# Interface edits in a nanobody against a DUF1971 domain-containing protein

Target, a DUF1971 domain-containing protein from unclassified Symbiopectobacterium: MMISIPENYIHKYASTFWSHDSLPELVLGIHASKPGVYGSLSVMQGAVSYQVFSAADAPMPDSETRIEAGAFWVMTPDQWQRIAPLTEDSYFMIDFFADPEVKLQGFGLNKVLNVVERGIE

Starting nanobody, numbered sequentially: QVQLQESGGGLVQAGGSLRLSCAGSGRISGILSMAWFRQAPGKEREFVSSIHAIIGTTVYRDSVKGRFTIARDNAANAVYLQMNSLKPEDTAVYYCAAFDIRGQYTYWGQGTQVTVSS

Modelled complex:
Amino acid sequence: MMISIPENYIHKYASTFWSHDSLPELVLGIHASKPGVYGSLSVMQGAVSYQVFSAADAPMPDSETRIEAGAFWVMTPDQWQRIAPLTEDSYFMIDFFADPEVKLQGFGLNKVLNVVERGIE
Amino acid sequence: QVQLQESGGGLVQAGGSLRLSCAGSGRISGILSMAWFRQAPGKEREFVSSIHAIIGTTVYRDSVKGRFTIARDNAANAVYLQMNSLKPEDTAVYYCAAFDIRGQYTYWGQGTQVTVSS
């Protein structure tokens, strides 16, 4: 069943387009959005895997979903997740949405994702 | 609820130029990005270029960088692809696409044929 971003939520942040070689460390690792923050993963070229984990330190994902060029995936809040490019030619980005009344603080991705001051690995 | 109509395709000699247009109608406030894809016979549809509806960032596949330029006209709800220095390898049906901001649909036009003769 397809998850939708709530109609009253507004756009809070857009990533740059990322490729196989340009992903930030925060996105390469297992991460979670801030409470109530949805993402819309857009794949323009290649393919990516959207992975969901039971915990930040889980050794394997509970699920994986392949998203191909021309497709979307809604990233729900309150999940441990990771995005893994499946092809070297992948181009994709994420747009983040939240309730208009939510105040988000921080710079760049730290505005919408939980920050870990040191590496998660 | 978004309808896309491409135009501007045709036959052109190598080294020539074409300008593709894609007019969008319907509920455009929910569109995250607009893009051009192409599909040659016997091949998978491939990304050509995109432009983000909110922040205006453009992206191009490597093989078209420097030759193709994507632009949008917000007043006309349209996106354009200026294709210069065309090569036979650019021969394909070109599709306009609109990526739904709510993550439900990618909307596709019907396509316009571009044929580049050597």
């Amino acid at each position: 069943m397809m998850i939708s971003i709530p109609e009253n939520y507004i756009h809070k942040y857009a990533s740059t387009f990322w490729s196989h070689d340009s992903l930030p460390e925060l996105v390469l690792g297992i991460h979670a959005s801030k409470p109530g923050v949805y993402g819309s993963l857009s794949v323009m070229q290649g393919a990516v895997s959207y992975q969901v984990f039971s915990a930040a330190d889980a050794p394997m994902p509970d699920s994986e979903t392949r998203i191909e060029a021309g497709a979307f995936w809604v990233m729900t809040p309150d999940q441990w997740q990771r995005i893994a490019p499946l092809t070297e030619d992948s181009y994709f980005m994420i747009d983040f949405f939240a309730d208009p009344e939510v105040k988000l603080q921080g710079f760049g991705l730290n505005k919408v994702l939980n920050v870990v001051e040191r590496g998660i690995e | 609820q978004v309808q896309l109509q491409e135009s501007g395709g045709g036959l052109v000699q190598a080294g020539g130029s074409l300008r593709l247009s894609c007019a969008g109608s319907g509920r455009i406030s929910g569109i995250l990005s607009m893009a051009w894809f192409r599909q040659a016979p016997g091949k998978e549809r491939e990304f050509v270029s995109s432009i983000h509806a909110i922040i205006g960032t453009t992206v191009y596949r490597d093989s078209v960088k420097g030759r193709f330029t994507i632009a949008r006209d917000n007043a006309a709800n349209a996106v354009y692809l200026q294709m210069n220095s065309l090569k036979p390898e650019d021969t394909a049906v070109y599709y306009c696409a609109a990526f739904d901001i709510r993550g439900q649909y990618t909307y596709w036009g019907q396509g316009t044929q571009v044929t580049v003769s050597s």

All structures and binding effects described here are computed, not measured.

## The three binding loops

Swapping in tyrosine in place of both His52 and Thr57 in CDR2 is predicted to leave the nanobody a much weaker binder. His52 originally rests against target Met93 and hydrogen-bonds to target Asp95, while Thr57 has no stable partner. The variant cannot be placed reliably. Losing the histidine's bond is a plausible cause, but the edits are not separated.

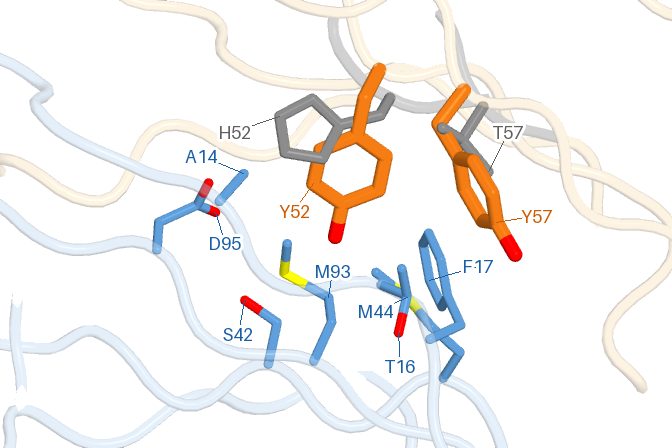
Tyrosine in place of His52 and Thr57 near target Phe17, Met93 and Asp95, with old side chains gray, new ones orange and target residues blue. These views use one predicted model apiece and draw its polar contacts as dashes; the text counts only contacts that most of the models share.

With proline in place of Arg102 and tryptophan in place of Tyr105 in CDR3, predicted binding is greatly reduced. Arg102 ordinarily bonds to the backbone of target Ile5 and touches target Glu7, while Tyr105 grazes target Phe72. Proline cannot donate a hydrogen bond, which may help explain why no dependable complex emerges.

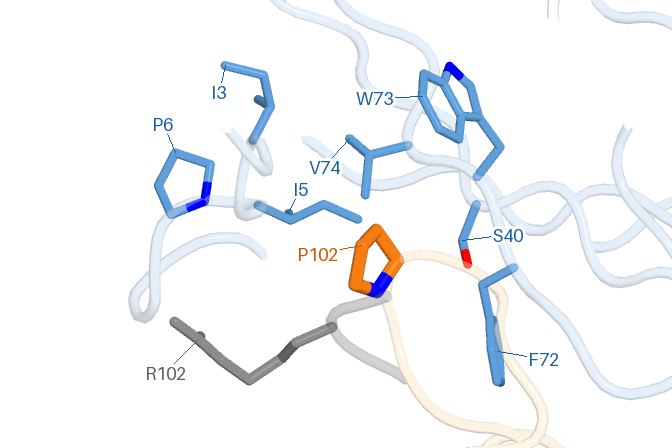
Proline in place of Arg102, overlaid on the earlier pose near target Ile3, Ile5 and Pro6.

With tyrosine in place of Leu32 in CDR1 and lysine in place of His52, modelled binding weakens. Both original residues contact target Asp95. Lysine could in principle pair with that acid, but the variant's position is too uncertain to show such a pairing.

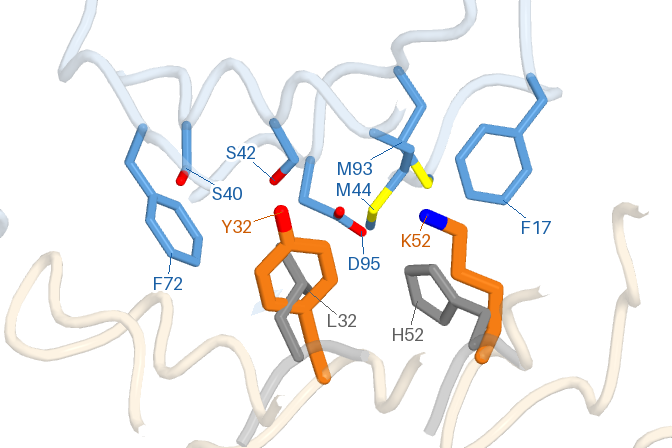
Tyrosine in place of Leu32 and lysine in place of His52, overlaid on the earlier pose near target Met93 and Asp95.

If aspartate is put in place of Thr57 and valine in place of Ile101, binding is expected to be greatly improved. Asp57 engages target Thr16 and Phe17, bonding to the latter's backbone, a role that suits a carboxylate. In CDR3, the smaller Val101 retains target Phe97, adds target Phe72 and bonds through its own backbone to target Ser40.

Binder Ser50 and His52 also reach target Phe17, and Leu32 reaches target His11, although the bonds from Arg61 to target Gln45 and from Arg102 to target Ile5 disappear. Either edit or both may be responsible, and both carry forward into the current lead.

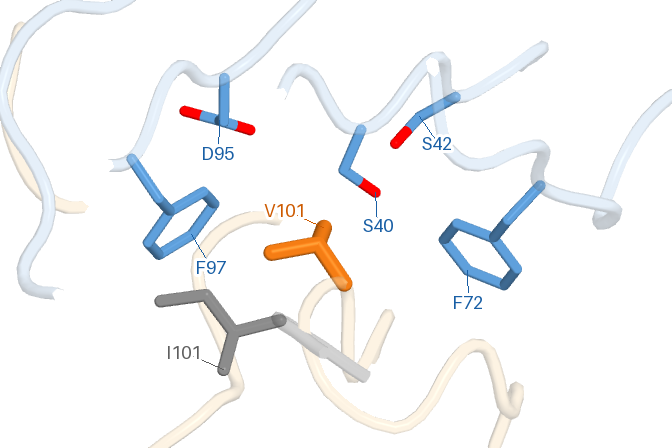
Valine in place of Ile101 near target Ser40, Phe72 and Phe97.

## Around target Phe72, Asp95 and Phe97

Swapping in aspartate in place of Leu32 and proline in place of Asp100 gives a far weaker predicted binder than the current lead. Leu32 lies against target His11 and Asp95, whereas Asp100 in CDR3 only brushes target Phe72. With no reliable model of the variant, repulsion from target Asp95 and distortion of CDR3 remain conjectures.

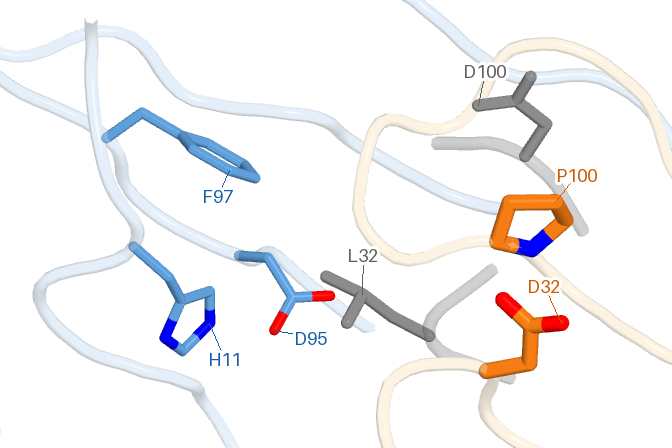
Aspartate in place of Leu32 and proline in place of Asp100, with target His11, Asp95 and Phe97.

With proline in place of Leu32 and aspartate in place of Phe99, computed binding is sharply reduced. In the current lead, Phe99 of CDR3 covers target Met44 and Phe72, a nonpolar surface ill suited to a charge. Proline may also reshape CDR1 beside target His11, but the variant has no trustworthy placement.

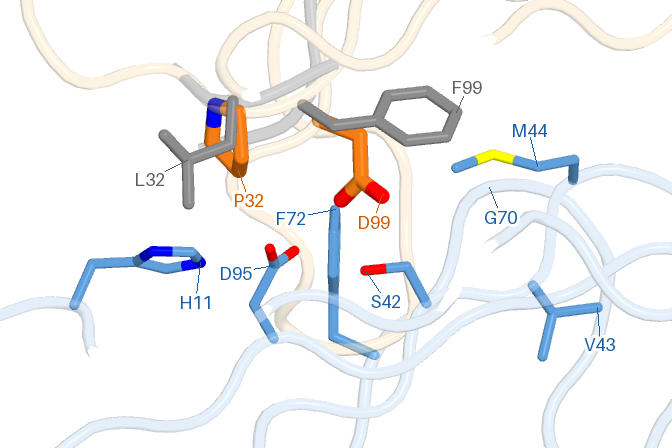
Proline in place of Leu32 and aspartate in place of Phe99, overlaid on the earlier pose near target His11, Met44 and Phe72.

With leucine in place of Val59 in CDR2 and proline in place of Arg102, predicted binding weakens. Leu59 keeps target Phe17 and Tyr91 and adds target Met44. Pro102 still meets target Phe97 but forfeits arginine's bonds to the target backbone at Pro6, Glu7 and Tyr9. Binder Val101 loses its bond to target Ser40, while Gln104 switches from target Ile3 to that serine. The losses seem to outweigh the gains.

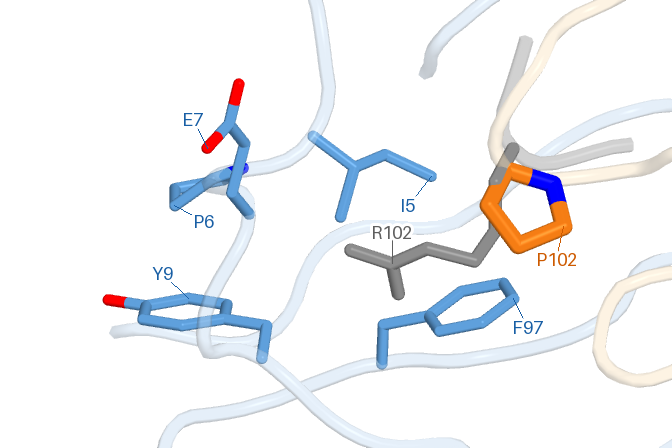
Proline in place of Arg102 near target Pro6, Glu7, Tyr9 and Phe97.

If isoleucine is put in place of Val59 and arginine in place of Val101, binding is expected to be severely compromised. Ile59 keeps the same partners. Arg101 retains target Phe97 but leaves target Ser40 and Phe72, and takes over binder Arg102's bonds to target Pro6 and Tyr9. The adjacent arginines may compete for one stretch of backbone.

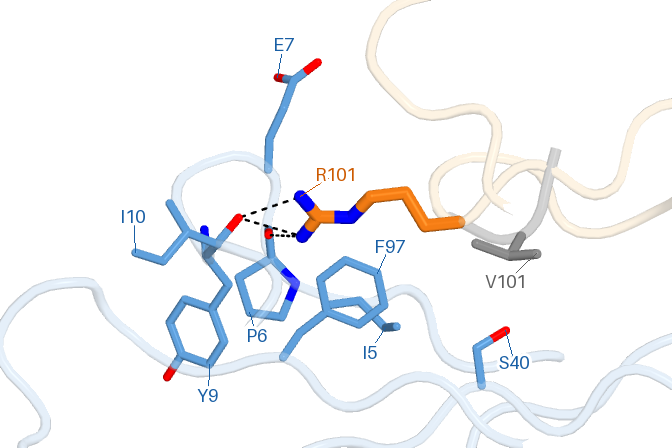
Arginine in place of Val101 near target Pro6, Tyr9, Ser40 and Phe97.

## The interface rim and the target's Phe17 loop

Swapping in aspartate in place of Ser29 and threonine in place of Ile55 is predicted to leave an about equally good binder. Position 29 in CDR1 has no lasting contact either way, and Thr55 in CDR2 only skims target Ala14, where isoleucine rests more closely. That contact appears to matter little. Neither edit is kept.

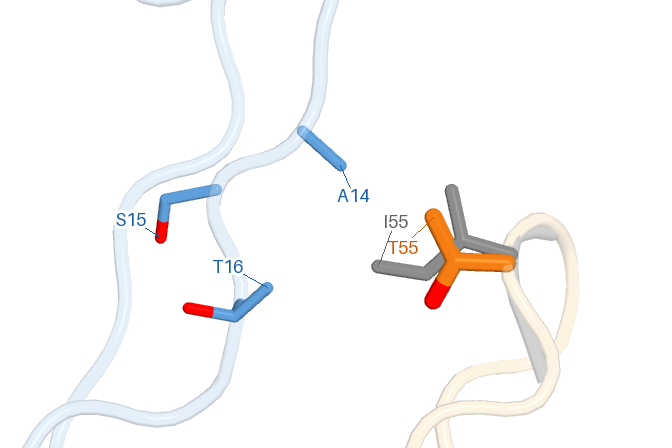
Threonine in place of Ile55 near target Ala14, Ser15 and Thr16.

With aspartate in place of Phe99 and serine in place of Tyr105, modelled binding is greatly reduced. This round removes aromatic rings beside target Phe72 and yields no credible complex. It again suggests that an acid at position 99 is unsuitable, although that edit is never tried alone.

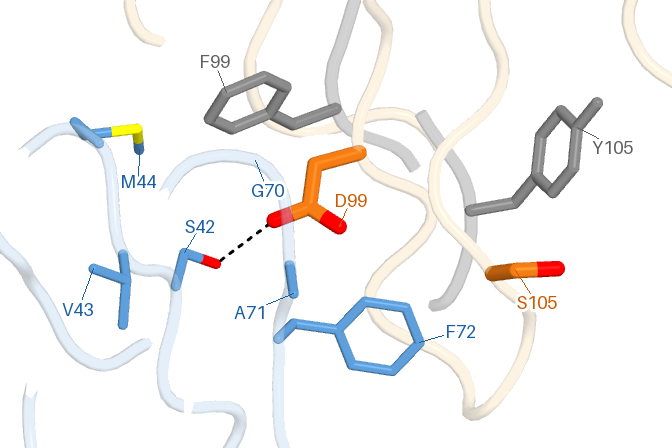
Aspartate in place of Phe99 and serine in place of Tyr105 near target Met44, Gly70 and Phe72.

With phenylalanine in place of Leu32 and tryptophan in place of Asp57, predicted binding weakens markedly. Phe32 adds target Phe97 to leucine's contacts, but Trp57 lies along target Ser15 and Thr16 without the bond to target Phe17. Binder Ile54 also loses target His11, and Asp62 its bond to target Tyr91, suggesting that the added bulk disturbs the fit.

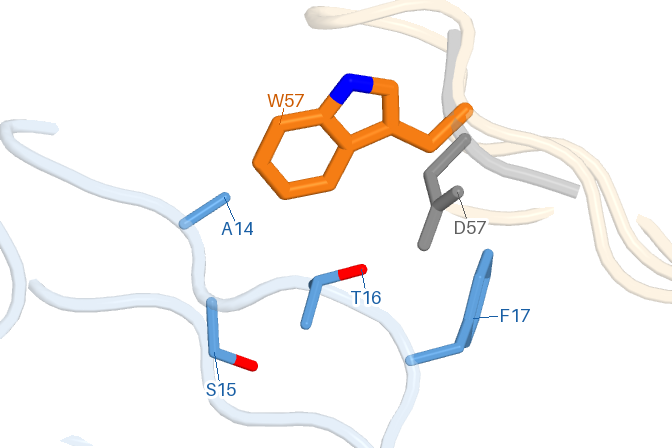
Tryptophan in place of Asp57 near target Ser15, Thr16 and Phe17.

If leucine is put in place of Val59 and asparagine in place of Asp100, binding is expected to be compromised. Leu59 again adds target Met44, and Asn100 remains at the fringe of target Phe72. The contacts do not explain the decline.

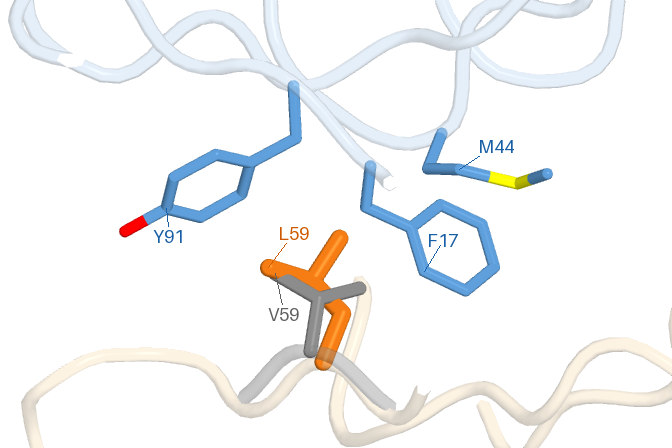
Leucine in place of Val59 near target Phe17, Met44 and Tyr91.

Swapping in threonine in place of Asp57 and valine in place of Thr106 gives a weaker predicted binder. Thr57 bonds to target Thr16 instead of the Phe17 backbone, and binder His52 loses touch with that phenylalanine. In CDR3, Val106 trades a bond to the backbone of target Gly70 for nonpolar contact there and at target Phe72. A looser hold on the Phe17 loop may be responsible.

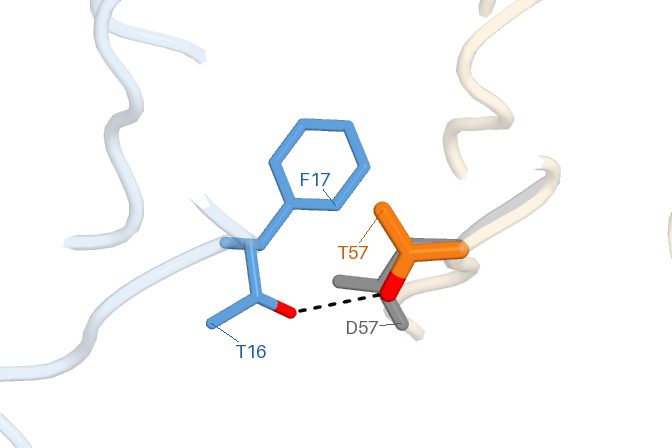
Threonine in place of Asp57 near target Thr16 and Phe17.

With aspartate in place of Gly56 and threonine in place of Asp57, computed binding is strongly reduced. Thr57 touches target Phe17 without bonding to it, and Asp56, like the glycine, finds no consistent partner. An acid one position away apparently cannot stand in for Asp57, and CDR2 may also need glycine's flexibility.

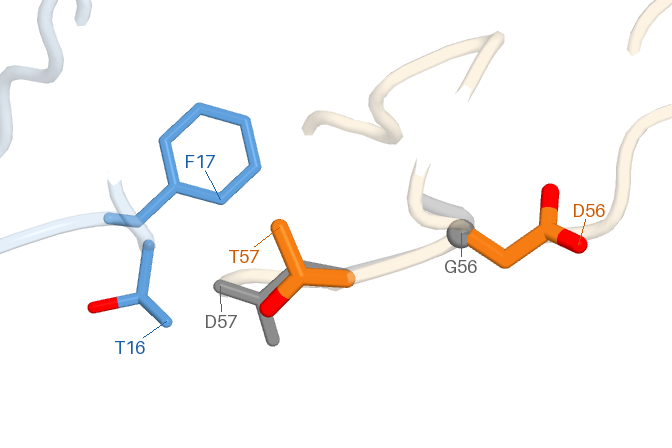
Aspartate in place of Gly56 and threonine in place of Asp57 near target Thr16 and Phe17.

## Across the target's strands

With leucine in place of both Ile54 and Thr106, predicted binding improves. Leu54 in CDR2 preserves the contact with target His11. Leu106 rests on target Gly70 instead of bonding to it, and binder Phe99 gains target Ser42 and Gly70. Closer packing may repay the lost bond, though neither edit is isolated. Both join the current lead.

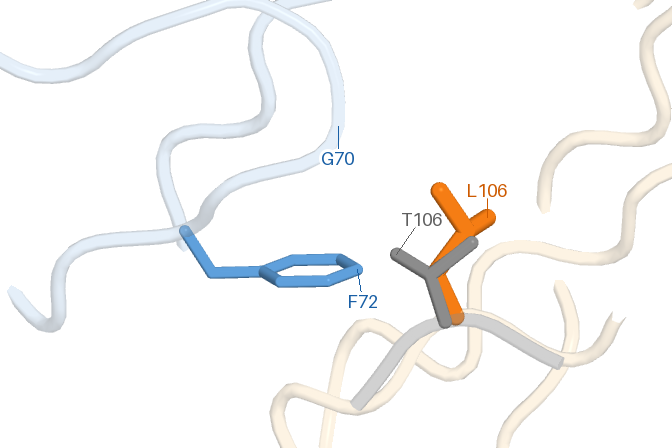
Leucine in place of Thr106 near target Gly70 and Phe72.

If tryptophan is put in place of Ser33 in CDR1 and phenylalanine in place of Val59, binding is expected to be badly compromised. Ser33 lightly contacts target Phe17, Met44 and Met93, whereas Trp33 presses on both methionines and bonds to target Ser42. However, Phe59 loses target Tyr91, and binder Leu32, Phe47 and Ser50 lose target His11, Gln45 and Phe17, respectively. The large rings may wedge the surfaces apart.

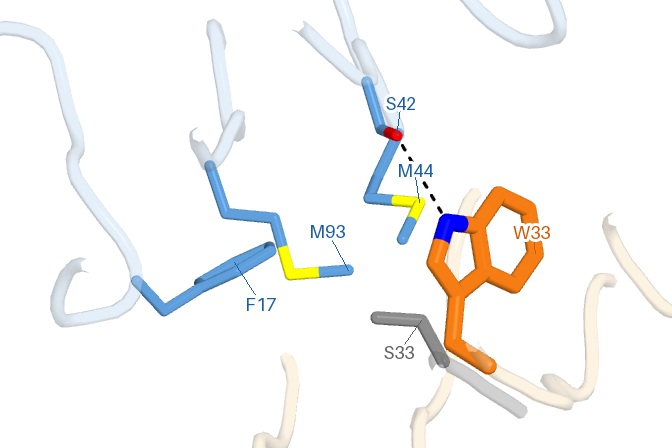
Tryptophan in place of Ser33 near target Ser42, Met44 and Met93.

Swapping in arginine in place of Ser33 and serine in place of Asp57 is predicted to leave a much weaker binder. Arg33 lies against target Met44 and Met93 and forms a salt bridge with target Asp95. Ser57 disengages, while binder His52 and Ile55 lose target Phe17 and Ala14, respectively. The salt bridge seemingly cannot offset the loosening of CDR2.

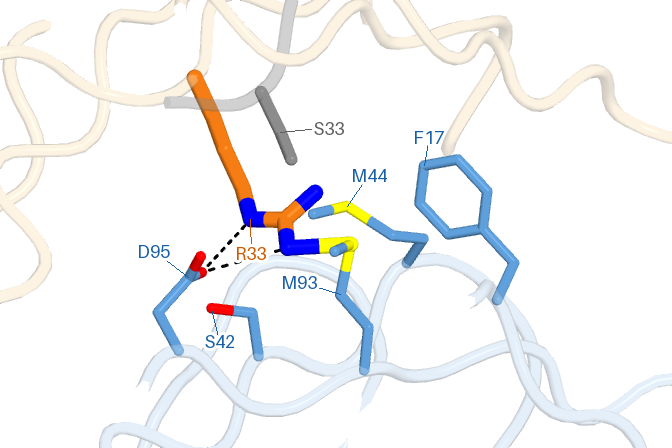
Arginine in place of Ser33 near target Met44, Met93 and Asp95.

## The whole interface

The best design overall carries Leu54, Asp57, Val101 and Leu106. It is predicted to bind far better than the starting nanobody, and its interface is modelled with confidence.

Final nanobody: QVQLQESGGGLVQAGGSLRLSCAGSGRISGILSMAWFRQAPGKEREFVSSIHALIGDTVYRDSVKGRFTIARDNAANAVYLQMNSLKPEDTAVYYCAAFDVRGQYLYWGQGTQVTVSS

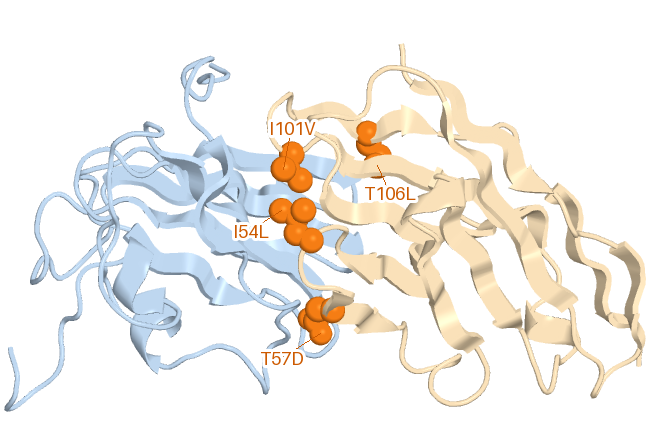
The final complex, with the target pale blue, the binder pale orange and side chains that differ from the start as orange spheres.

Because the edits come in pairs, preferences at single positions are inferences. The predictions favor a binder that hydrogen-bonds to the backbone of the target's loops, with aspartate at 57 for target Phe17 and arginine at 102 for target Pro6 and Tyr9.

Across the target's strands, they favor mostly nonpolar side chains: aromatic Phe99 over target Met44 and Phe72, compact Val101 beside target Ser40 and Phe97, leucines at 32 and 54 against target His11, and Leu106 on target Gly70. Binder His52 supplies a polar partner for target Asp95, and framework Phe47 covers target Met44 and Gln45.

The predictions disfavor designs that replace Asp57 or His52, put an acid at 32 or 99, introduce proline into the contacting loops, or enlarge positions 33, 59 and 101. Added contacts, even a salt bridge, bring no predicted gain in the rounds that give up the bond to target Phe17.